# Interface mutations in a minibinder against a DUF151 domain-containing protein

Target sequence: MDVLIDSIRAVETPTGMVPVVLLAPRDDPESEAVFAIYVGVDEARSIARGQDAVDLPRPFTHDLFLDAIEELGGRVATVAVSDLEEGTYYADLELDTPRTEASLDARPSDAIALAARTGAPIAVDDDLFESESQNRQEFEDLAEIRELMRHE

Starting binder sequence: QHINFSERLLKDLPKMKVALLAYKADPEGNKASLMALAKEIDFKGLQKDIAKAMKEVKANKDIDPADKEIVKSALLYFIALKAFKQNSQ

A model of the two together, with the target as the first chain:
């Protein structure tokens, strides 16, 4: 299932704040069904920065990684999120290069950070989305991570 | 009115609370036990149980406030545990 980044929100839990990346179906962005990926604060900031296309004086790790891919003549073709064992997610980072096509195993947060910078398509495995998607209403009262980044 | 909580939710919520609060207090000392709990929990099943309870709270304004607190607590501890498991891999 092709998805887009709907929002990045902050969940306040008893053990601390947890950022969540919400992925909505590309063909139905207003769907009540969203796929949630919980990430670290630094990963959430990197994804948000990639979406906003804001150049900062210091490159993030994802900016440098993308620069290296591009200097070698490659590009990010697609990102696909899958279930690993026991409900842990991973991502296939599909690269096009001058000599070969390559697939790298990546954390979903890293792959999504690259997709946010490049506009590469994001997909979630159909069975995974259907079995683990949540209702958007579960997240509707949460602050967007950008609001927390702006009020430092 | 009262929510008929699943046996899974009623069993897992206290375990998640104890393990996550212990981990917050001493991450190095409690990381292994929290990971063991994370491997035991049926995340897909528990997520469905919590989603069902949330729908009941939304659909019925007369739900007992104590039951609403159980639902909120279950959701927040579930999120904390799932985040721990995802980010520890």

All structures and binding effects below are computed predictions, not measurements.

## Helix 4 and the target's acidic patch

The first step mutated binder isoleucine 70 to leucine and leucine 75 to arginine, and the predicted verdict was an improved binder. Neither original helix 4 residue had touched the target steadily, nor did Leu70. Arg75, however, formed a salt bridge with target Asp141 and a hydrogen bond to the backbone of target Glu138. A long cationic side chain plausibly suited this acidic patch, although this step did not separate the mutations. Both were carried forward in the reference, the best design so far.

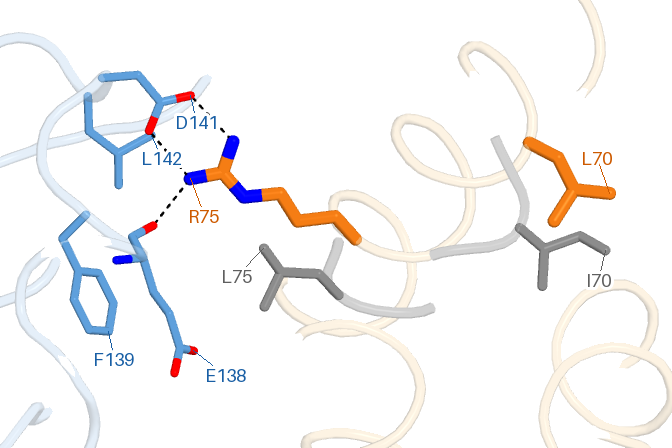
Leucine 75 to arginine and isoleucine 70 to leucine, shown with target Glu138 and Asp141 (old side chains gray, new ones orange, target residues blue). In every panel, a dashed line is a polar contact in that particular model; a bond that most other predictions lack is treated as absent in the text.

Mutating binder leucine 76 to isoleucine and glutamine 86 to alanine greatly weakened predicted binding. Ile76 kept the contact with target Pro14 and added Thr13. Gln86 had hydrogen-bonded to the backbone of target Tyr38 and rested against Tyr38 and Tyr89, whereas alanine only grazed Tyr38. That loss was a plausible cause, though it was not isolated.

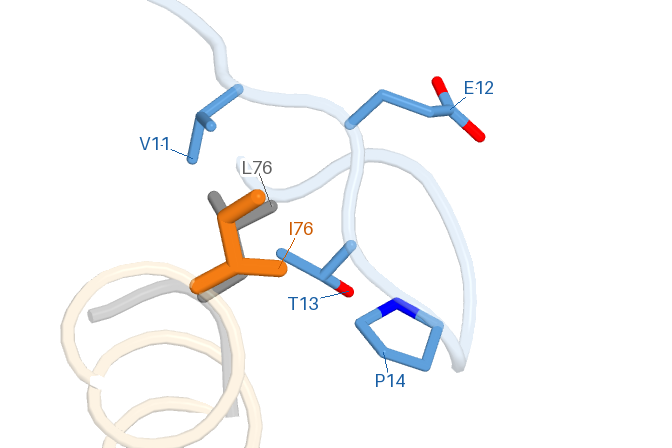
Leucine 76 to isoleucine, near target Thr13 and Pro14.

In our computational screen, returning binder arginine 75 to leucine was predicted to weaken binding. The bonds to target Glu138 and Asp141 disappeared. Because binder Leu70 remained, this step isolated the arginine's contribution, and Arg75 stayed in the reference.

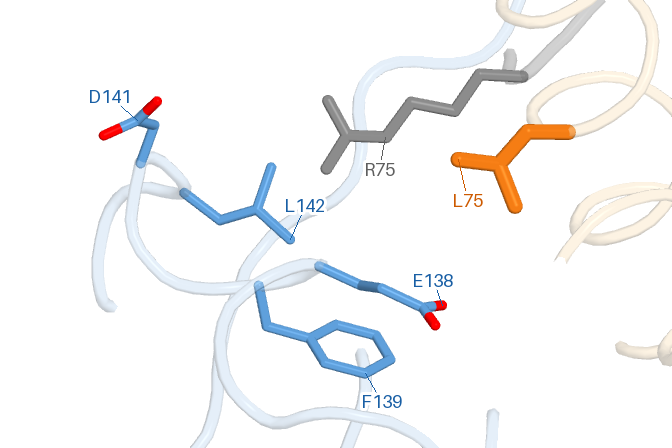
Arginine 75 to leucine, near target Glu138 and Asp141.

## Contacts across helices 1, 3 and 4

With binder lysine 24 mutated to serine and alanine 51 to tyrosine, modelled binding was essentially unaffected. On helix 1, serine lost the lysine's hydrogen bond to the backbone of target Pro14 and scarcely reached Thr15. On helix 3, where alanine had only brushed target Glu138, tyrosine lay against Asn135 and Glu138 and hydrogen-bonded to Gln137. The loss and gain may have cancelled, and neither mutation was kept.

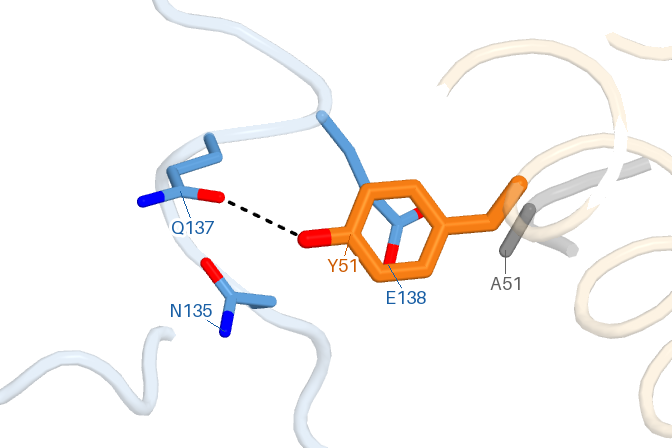
Alanine 51 to tyrosine, near target Asn135, Gln137 and Glu138.

After mutation of binder leucine 76 to phenylalanine and asparagine 87 to glutamine, predicted affinity held. The aromatic ring met target Val11 and Thr13 instead of Pro14, while the longer amide lost the hydrogen bond that Asn87 had made to the backbone of target Tyr38. The larger pair offered no net advantage, and the reference stood.

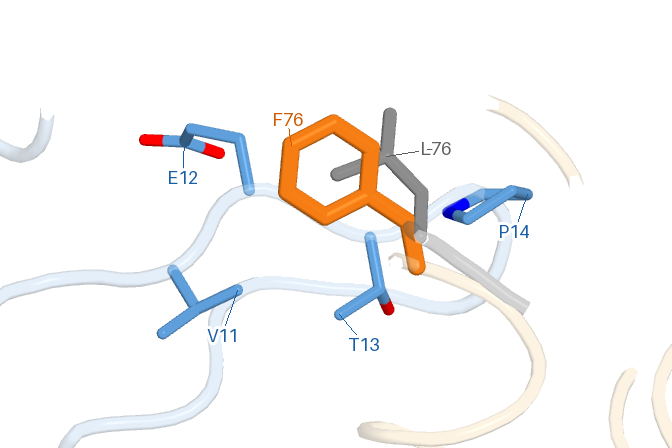
Leucine 76 to phenylalanine, near target Val11, Thr13 and Pro14.

For binder lysine 58 to arginine, the computed verdict was an equivalent binder. Both side chains made only glancing contact from helix 3 with target Gln137, so the choice of cation probably mattered little. Lysine was retained.

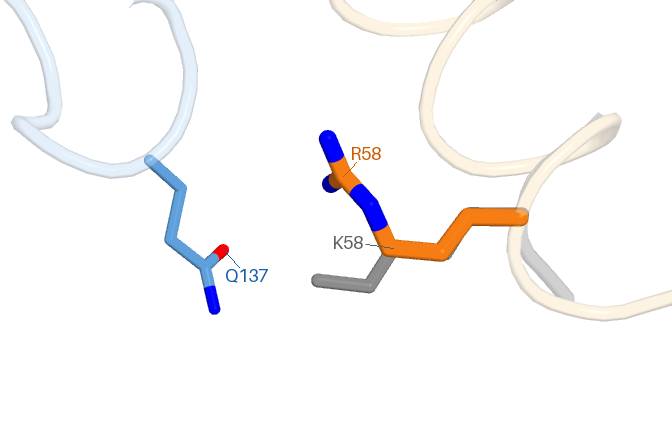
Lysine 58 to arginine, near target Gln137.

The predicted effect of mutating binder lysine 24 to proline was to weaken binding. Contacts with target Pro14 and Thr15 vanished, and binder Leu76 also left Pro14. Serine had given up the same hydrogen bond without a net penalty, albeit alongside a second mutation, so proline's tendency to disrupt helices may have contributed.

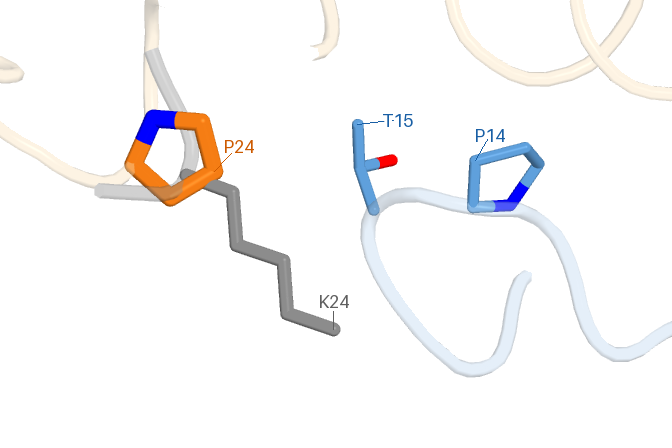
Lysine 24 to proline, near target Pro14 and Thr15.

In the screen, binder glutamine 47 to asparagine together with alanine 83 to valine was predicted to weaken binding sharply. The shorter helix 3 amide no longer lay against target Gln134, while Val83 kept alanine's partners, target Val18 and Tyr38. Elsewhere, binder Arg75 lost its salt bridge, and binder Asp42 approached the like-charged target Glu86. A branched residue in a tight space may have shifted the binder, but neither mutation was tested alone.

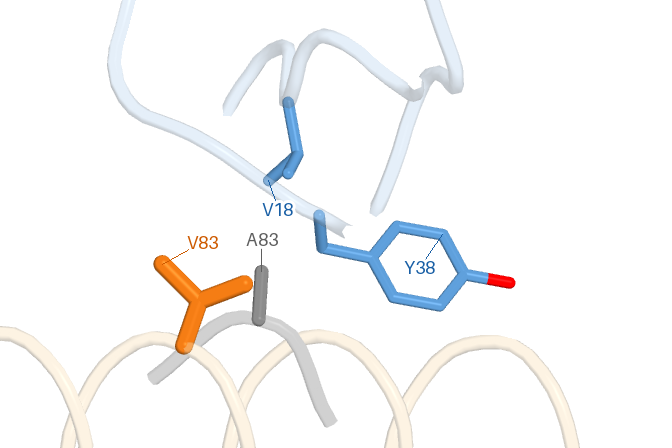
Alanine 83 to valine, near target Val18 and Tyr38.

## Helix 4 and the target's loops

When binder lysine 85 was mutated to tyrosine, predicted binding improved. In the reference, lysine had rested against target Gly87. Tyrosine covered both Glu86 and Gly87 and hydrogen-bonded to the Glu86 backbone, suggesting that a flat ring with a polar tip fitted this loop better than a flexible cation. Although binder Leu76 lost contact with target Pro14, this variant became the reference.

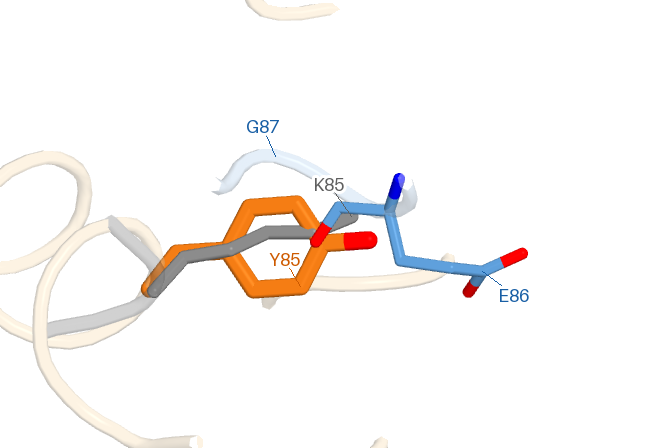
Lysine 85 to tyrosine, near target Glu86 and Gly87.

Following mutation of binder alanine 80 to serine, computed affinity stayed about the same. A nonpolar contact with target Thr13 gave way to a hydrogen bond with Thr15, apparently an even trade between small side chains. Alanine was kept.

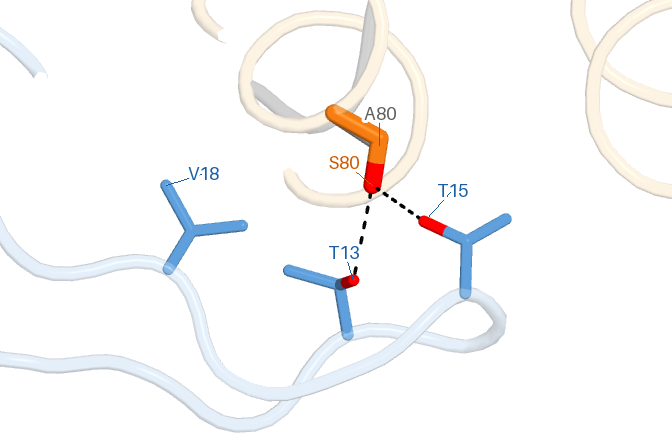
Alanine 80 to serine, near target Thr13 and Thr15.

The predicted verdict on binder arginine 75 to methionine was a severely impaired binder. Methionine only skimmed target Glu138, replacing neither the backbone hydrogen bond nor the salt bridge to Asp141. Together with the leucine result, this suggested that the site needed charge and hydrogen-bond donors, beyond mere length.

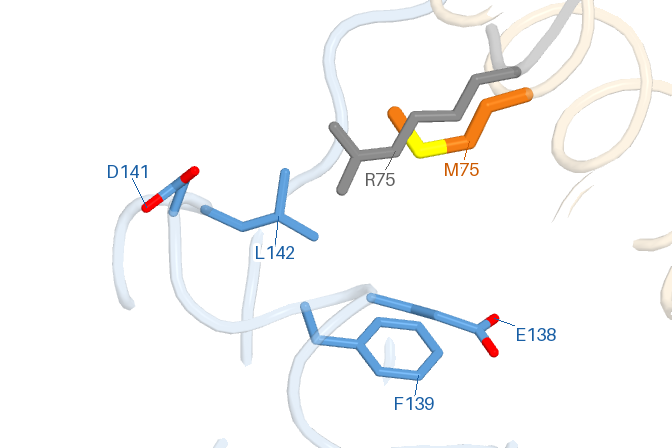
Arginine 75 to methionine, near target Glu138 and Asp141.

## The target's strand surface and its edges

Mutating binder isoleucine 79 to lysine and tyrosine 85 to leucine greatly weakened modelled binding. Ile79 had nestled among target Val11, Thr13, Val18 and Tyr38. Lysine kept only Tyr38 of these, turning toward Phe139, Leu142 and the Glu138 backbone. Leu85 kept target Gly87 and gained a backbone hydrogen bond to Thr88, but lost Glu86. Either mutation could have been costly.

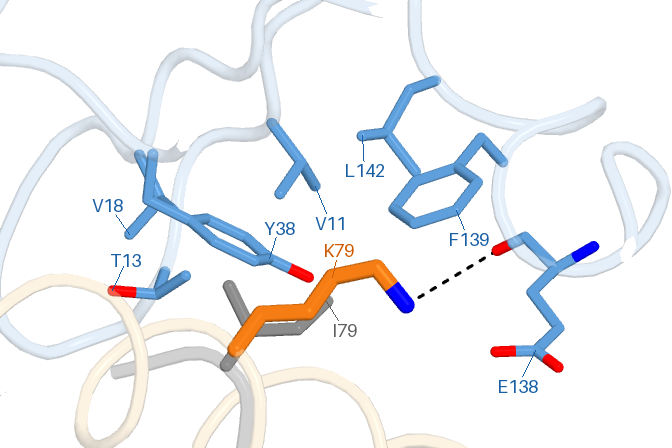
Isoleucine 79 to lysine, near target Val11, Val18, Tyr38 and Glu138.

Binder leucine 20 to glutamine, combined with lysine 82 to glutamine, was predicted to weaken binding substantially. Gln20 retained leucine's contact with target Thr15 and added Pro14, and Gln82 lay against target Tyr38 as lysine had. Binder Lys24 lost its hold on target Pro14 and Thr15, but other residues gained contact with Thr15, so the contacts did not fully explain the large effect.

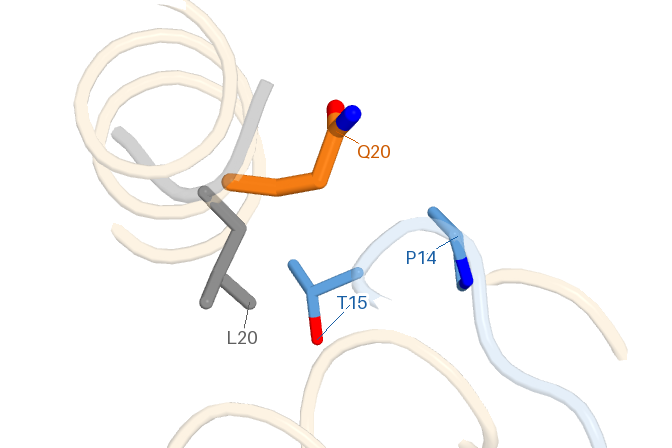
Leucine 20 to glutamine, near target Pro14 and Thr15.

With binder isoleucine 79 mutated to arginine, predicted binding suffered badly. Arginine kept target Val11 and hydrogen-bonded to the Glu138 backbone, but abandoned Thr13, Val18 and Tyr38. Binder Asn87 also lost its bond to the target Tyr38 backbone. The new polar contact apparently could not replace close packing on this largely hydrophobic surface.

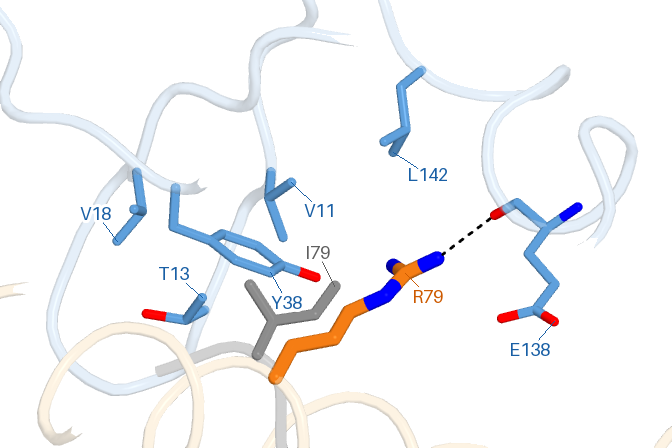
Isoleucine 79 to arginine, near target Val11, Val18, Tyr38 and Glu138.

After mutation of binder isoleucine 79 to methionine, expected affinity held. Methionine retained target Val11 and Tyr38 while losing Thr13 and Val18, and binder Leu76 gained contacts with target Val11, Thr13 and Pro14. Nonpolar character thus seemed to matter more than exact shape. The reference kept isoleucine.

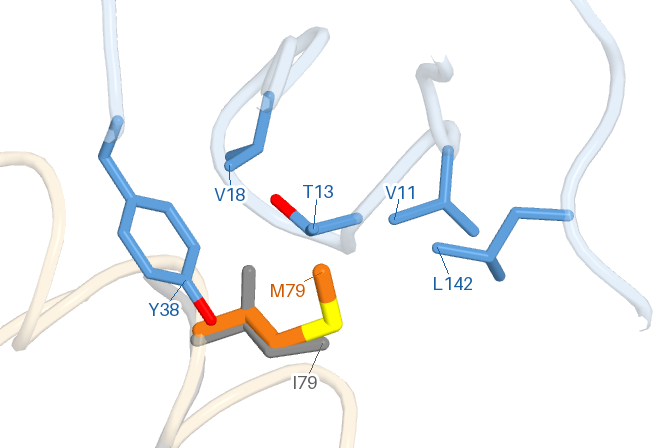
Isoleucine 79 to methionine, near target Val11, Thr13, Val18 and Tyr38.

For binder lysine 82 to glutamate, the computed verdict was an impaired binder. Both residues leaned on target Tyr38, so direct contacts did not explain the result. Repulsion was a possible cause, since Lys82 had paired with target Glu132 in the starting design.

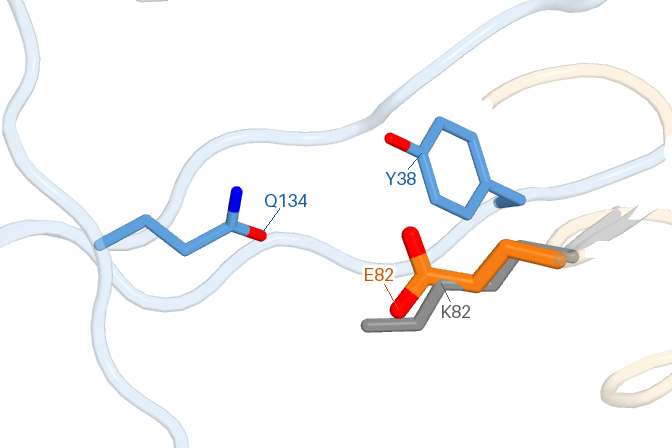
Lysine 82 to glutamate, near target Tyr38 and Gln134.

## The interface as a whole

The best design carried isoleucine 70 to leucine, leucine 75 to arginine and lysine 85 to tyrosine. It was predicted to bind far better than the starting design, with a confidently modelled interface.

Final binder sequence: QHINFSERLLKDLPKMKVALLAYKADPEGNKASLMALAKEIDFKGLQKDIAKAMKEVKANKDIDPADKELVKSARLYFIALKAFYQNSQ

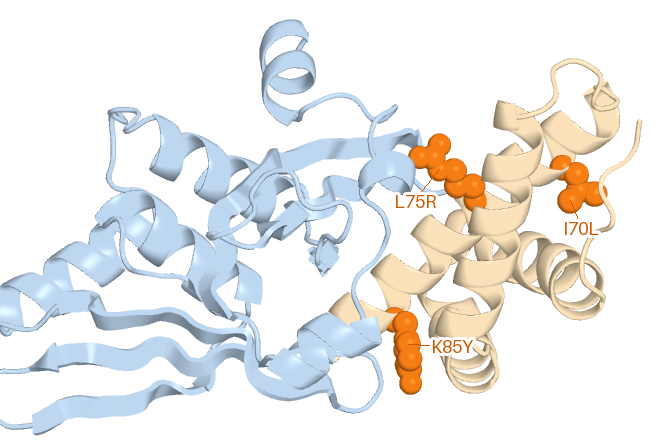
The final complex, with the target pale blue, the binder pale orange and the mutated side chains as orange spheres.

The predictions favored an interface carried by binder helix 4, with arginine at 75 for target Glu138 and Asp141, a hydrophobic residue at 79 for the strand surface, and tyrosine at 85 for the target's Glu86–Gly87 loop. Alanine or serine suited binder position 80, and lysine was preferred at 82. Paired mutations gave less certain support for keeping binder Leu20, Gln47, Ala83 and Gln86. The models disfavored nonpolar replacements at 75, positive charge at 79, negative charge at 82 and proline at 24.